Substitutions in a nanobody directed at the C-terminal surface of QueG

The surface covered by the nanobody lies toward the C-terminal end of the target, where two helices, a short loop and the tail of the chain form a patch of aliphatic side chains interspersed with charged ones. The target is the tRNA epoxyqueuosine(34) reductase QueG from Betaproteobacteria, and the sequence used may represent only one domain. All structures here are computed, and the effect of each substitution is deduced from how a predictive model rates the interface, with nothing measured.

Target sequence: MSLIELFVWDEGVFKEKLAGSAIYRIGHEQWLRNIAVALGNAPVSLEIIEALRARSAHVSEMVREHVAWALARHGVAV

Starting nanobody sequence: DVQLQESGGGSVQAGGSLTLSCTASGLDLSKEAVGWYRQAPGKERELIATIFTNGRTLYKDSVQGRFIITRDNTGDNTKSTVTLQMNRLKPEDTAVYYCNTFPVDPALDTWGQGTRVTVSS

Both chains are numbered sequentially, so the nanobody positions follow no antibody numbering scheme. In the starting complex, binder CDR2 lies against target V44, S45, L46, I49, G75 and V76, while A33 of CDR1 touches target V76. Binder framework residue L47 meets target L46, I49 and E50. Target R53 forms hydrogen bonds with binder Y37 and the backbone of T101, and a salt bridge with D109. CDR3 also reaches target A57, R64 and A68. Each variant is compared with the template, meaning the best design up to that point, and all substitutions are in the binder.

The variant A33Y+F52H+L58F+F102W has much lower predicted affinity than the starting design. All four original residues touch the target, with A33, F52 and F102 converging on target V76 and L58 covering target V44 to L46. The variant cannot be placed reliably, so its contacts are unknown. Three side chains grow and one becomes more polar, which could crowd or mismatch a largely nonpolar surface, but no single substitution can be blamed.

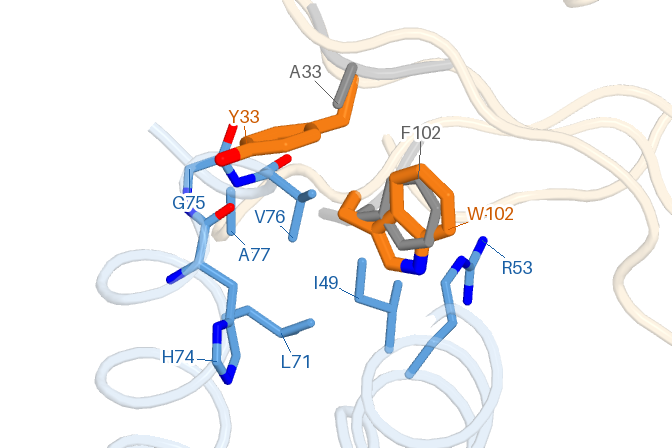
F102W and A33Y, laid onto the earlier design's pose near target I49, R53 and V76, with old side chains gray, new ones orange and target residues blue. These views use one predicted model apiece and draw its polar contacts as dashes; the description keeps to bonds found in a majority of the models.

With F52L alone, predicted affinity increases. The phenylalanine in CDR2 rests on target I49, G75 and V76, whereas the leucine contacts V44 and G75. Next to it, binder T53 now lies against target G75 and forms a hydrogen bond between the two backbones, suggesting that the smaller side chain lets CDR2 settle closer to the tail. The backbone hydrogen bond to target R53 passes from binder T101 to P103, while binder L47 loses its hydrogen bond to target E50 and V104 leaves target A68. This variant becomes the template.

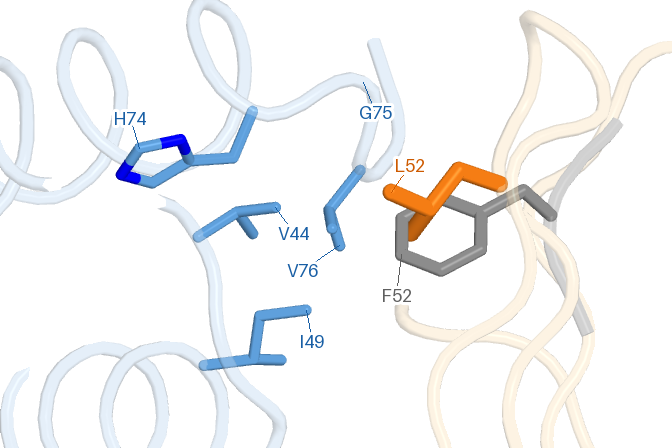
F52L with target V44, I49, G75 and V76.

T101I causes a large decrease in predicted affinity. In the template, this CDR3 threonine has no persistent contact with the target, and the variant yields no dependable binding geometry, so contacts do not explain the loss. One possibility is that the small, hydroxyl-bearing side chain supports the shape of the loop in a way that isoleucine cannot. The threonine is retained.

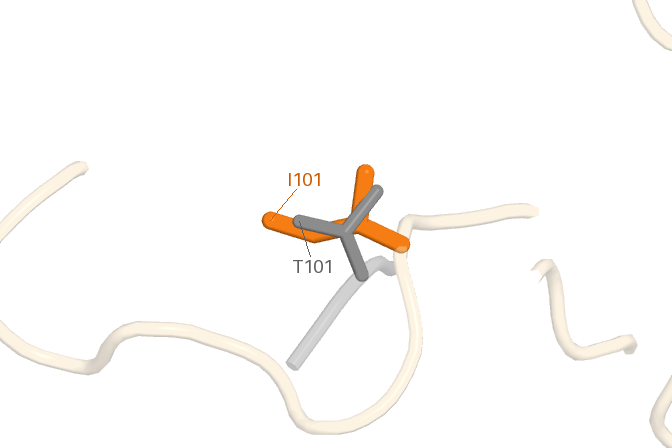
T101I, with no target residue close enough to be drawn.

F102Y leaves predicted affinity essentially unchanged. The CDR3 phenylalanine lies against target I49, R53 and V76, and the tyrosine keeps the latter two contacts. Either ring can cover the aliphatic part of an arginine side chain, and the added hydroxyl finds no hydrogen-bonding partner on the target. The template keeps F102.

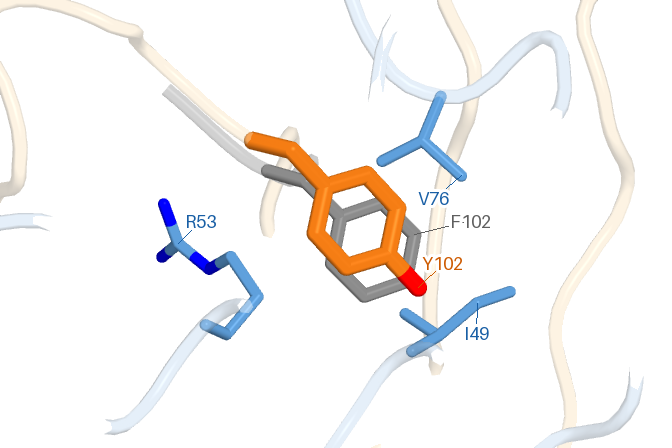
F102Y with target I49, R53 and V76.

Predicted affinity is far lower for L58W. The leucine in CDR2 fits against target V44, S45 and L46, where a loop runs into a helix, but with tryptophan the complex is no longer modelled with confidence. The indole is probably too large for this site, despite being hydrophobic, and the substitution is discarded.

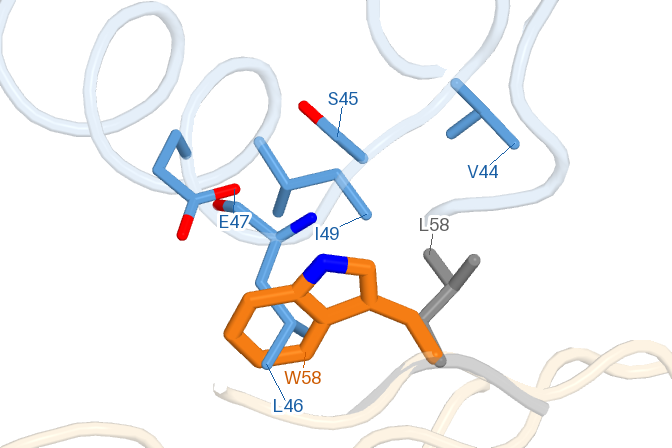
L58W, laid onto the earlier design's pose beside target V44, S45, L46 and I49.

A33V also decreases predicted affinity sharply. The alanine in CDR1 only grazes target G75, V76 and A77 in the template, and no reliable arrangement emerges for the valine variant. Such light contact need not mean that space is available: a branched side chain could obstruct the target's tail or disturb neighbouring binder residues. A33 stays.

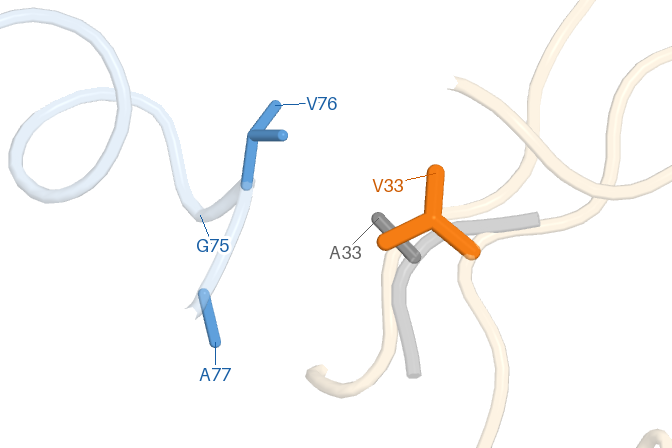
A33V with target G75, V76 and A77.

For Y59K, predicted affinity is about the same as for the template. Both tyrosine and lysine make only marginal contact with target L46 from this CDR2 position, although the adjacent binder K60 now rests against L46. The aromatic ring appears to contribute little to the interface, and the lysine is not carried forward.

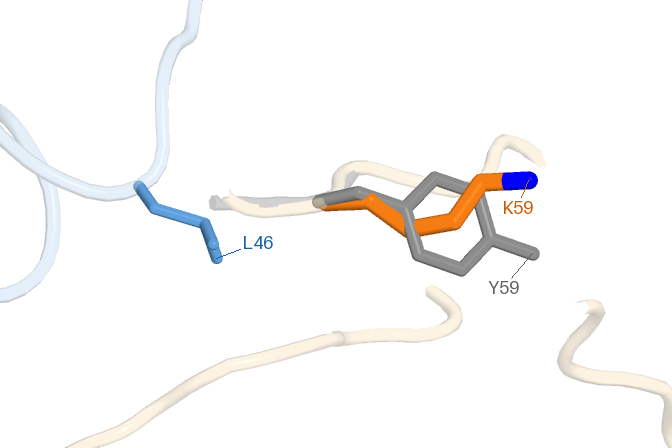
Y59K with target L46.

The combination R56P+F102Y+V104E+P106R lowers predicted affinity. In the template, binder R56 contacts target V44, F102 contacts I49, R53 and V76, V104 contacts V78, and P106 contacts A57. The variant's placement is too uncertain to show what replaces them. Since F102Y alone is neutral on this template, the loss probably involves the other substitutions, which put charges at two nonpolar contacts and move proline constraints between loops. Their effects cannot be separated, and none is kept.

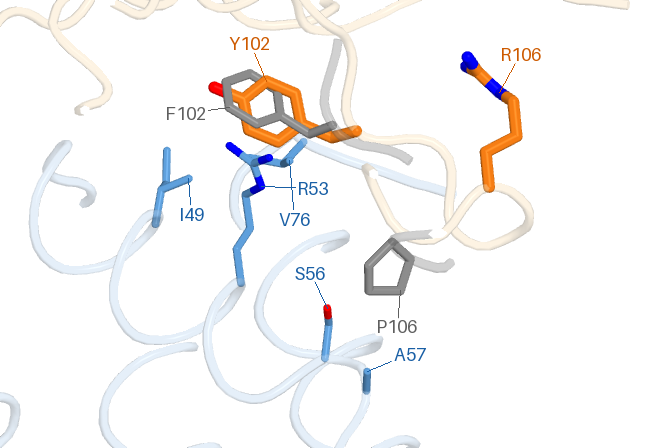
F102Y and P106R with target I49, R53, S56, A57 and V76.

Y59D makes no appreciable difference to predicted affinity. Like the tyrosine, the aspartate merely brushes target L46, and binder K60 again gains a contact with that residue. Tolerance of an aromatic, a basic and an acidic side chain suggests that position 59 is peripheral to the interface. The template is unchanged.

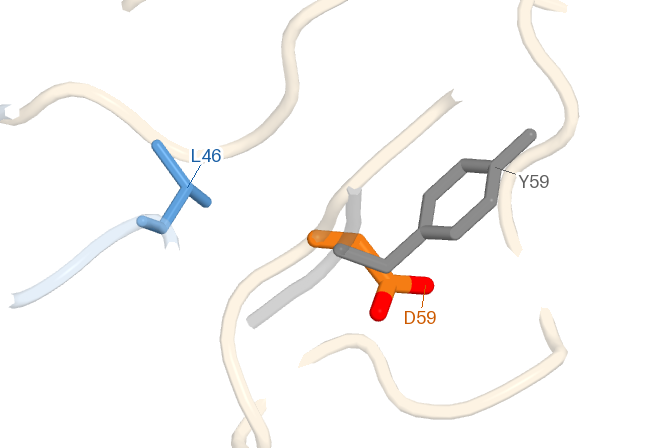
Y59D with target L46.

With A33F, predicted affinity decreases. The alanine's slight contact with target G75, V76 and A77 gives way to a complex that cannot be positioned with certainty. The loss is smaller than with valine, so volume alone does not account for the results, but both are consistent with a site best suited to a small residue. Alanine is again retained.

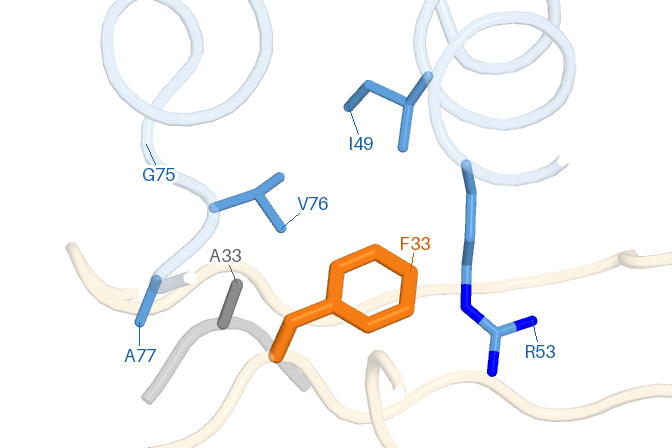
A33F with target I49, R53, G75, V76 and A77.

Predicted affinity holds steady with T53K. The CDR2 threonine lies against target G75 and hydrogen bonds to its backbone through both main chain and side chain. Lysine keeps the close contact and the main-chain bond, which suggests that the backbone pairing matters more than the hydroxyl. Elsewhere, binder L47 regains its hydrogen bond to target E50, and the bond to target R53 returns from binder P103 to T101. The template keeps threonine.

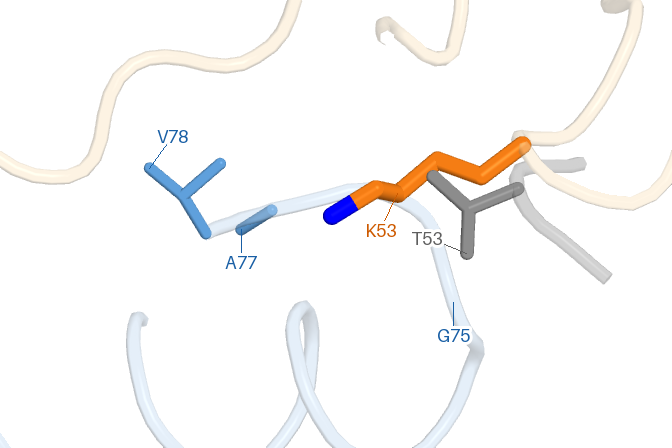
T53K with target G75, A77 and V78.

L58P raises predicted affinity. Proline contacts the same target residues as leucine, V44, S45 and L46, and binder L52 now also reaches target I49. A compact ring that restrains the backbone may hold CDR2 closer to the helix, an interpretation that agrees with the poor result for bulky tryptophan here. The new template carries F52L+L58P.

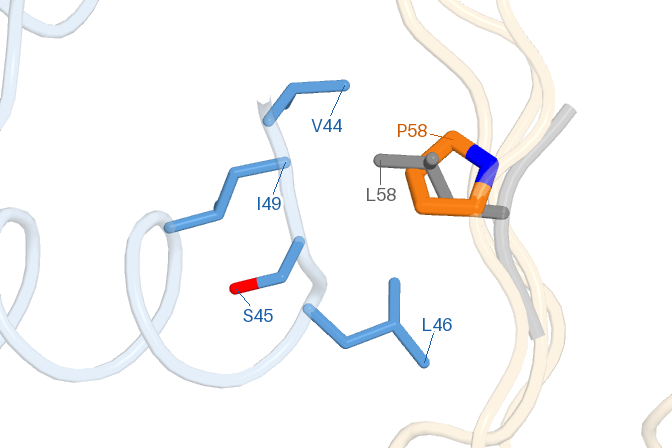
L58P with target V44, S45, L46 and I49.

D105N has no clear effect on predicted affinity. Neither aspartate nor asparagine maintains a contact with the target from this CDR3 position, so the negative charge seems dispensable in this setting. The substitution is not adopted on its own.

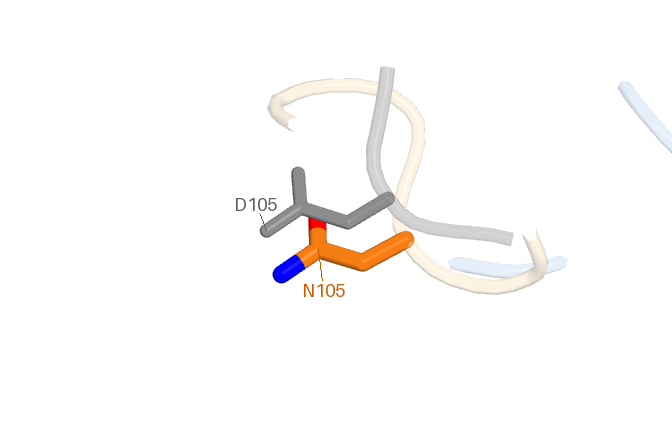
D105N, with no target residue close enough to be drawn.

Predicted affinity is higher for E32L+F102L+P103W+D105N. Binder F102, which by now contacts target R53 and V76, becomes a leucine that contacts only R53. W103 preserves the backbone hydrogen bond that proline makes to target R53 and adds a contact with the terminal V78. Position 32 shifts from grazing target A77 to grazing V78, and N105 lightly touches target R53 and S56. Binder Y37 recovers its hydrogen bond to target R53 and V104 gains target A68 and L71, while L52 loses target V44.

Moving the aromatic bulk from position 102 to 103 may let CDR3 cover more of the nonpolar surface around the target's C-terminus. Only D105N has been examined alone, without effect, so the gain belongs to the combination. All four substitutions enter the template.

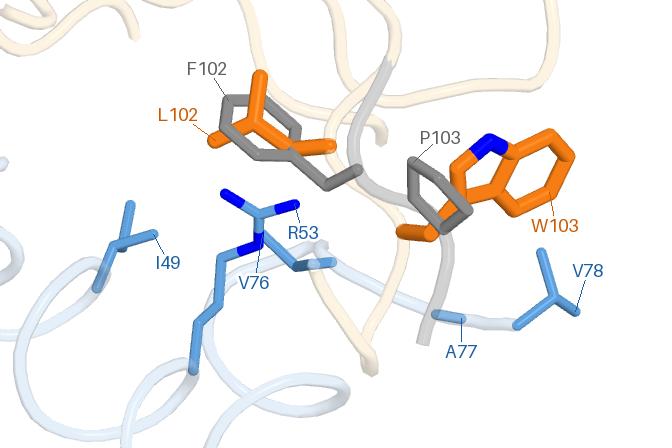
F102L and P103W with target I49, R53, V76, A77 and V78.

D109S decreases predicted affinity. The CDR3 aspartate forms a salt bridge with target R53, whereas the shorter, neutral serine scarcely reaches the arginine. Loss of this charge pairing is the likely cause, and D109 is retained.

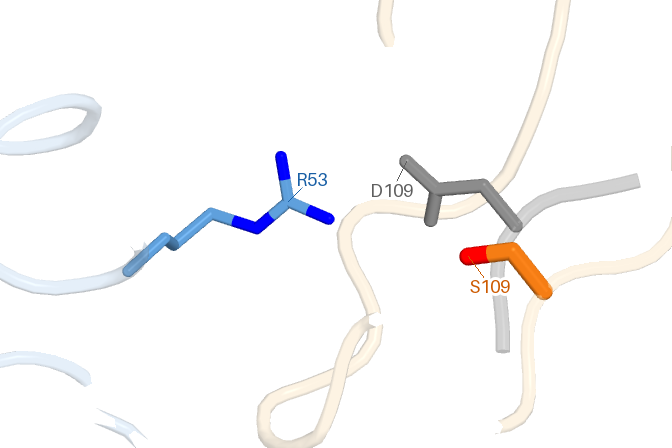
D109S with target R53.

L102Y brings a large decrease in predicted affinity. Leucine contacts only target R53, and tyrosine extends to I49 and V76 as well, but binder W103 loses target V78 and V104 loses target A68. The ring apparently gains its own contacts by displacing the rest of the loop. Tyrosine is a neutral replacement for phenylalanine in the earlier template with P103, so the preference at 102 seems to depend on the surrounding residues. Leucine is kept.

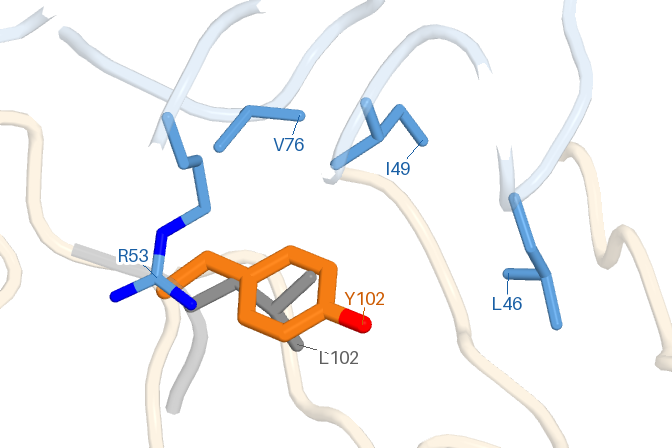
L102Y with target L46, I49, R53 and V76.

The best design overall is E32L+F52L+L58P+F102L+P103W+D105N, which has a confidently modelled interface and far higher predicted affinity than the starting nanobody.

Final nanobody sequence: DVQLQESGGGSVQAGGSLTLSCTASGLDLSKLAVGWYRQAPGKERELIATILTNGRTPYKDSVQGRFIITRDNTGDNTKSTVTLQMNRLKPEDTAVYYCNTLWVNPALDTWGQGTRVTVSS

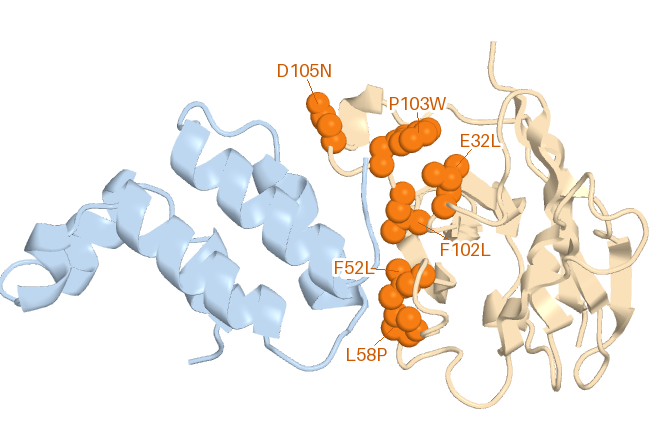
The final complex, with the target pale blue, the binder pale orange and side chains that differ from the start as orange spheres.

The predictions favor a binder that surrounds target R53, with an acidic side chain at 109, hydrogen bonds from Y37 and the backbone of 103, and nonpolar cover from L102 and P106. Along target V44 to I49 and at G75, they favor compact hydrophobic residues in CDR2, leucine at 52 and proline at 58, with the backbone of 53 paired to G75. At the target's C-terminal end, the preferred arrangement has W103 against V78 and V104 against A68, L71, A77 and V78, with the V104 backbone bonded to target S56 and V78. Binder positions 59 and 105, and the side chain at 53, appear tolerant of the changes examined. The modelled results argue against enlarging A33, placing tryptophan at 58, exchanging T101 for isoleucine, removing the charge at 109, or putting tyrosine at 102 alongside W103.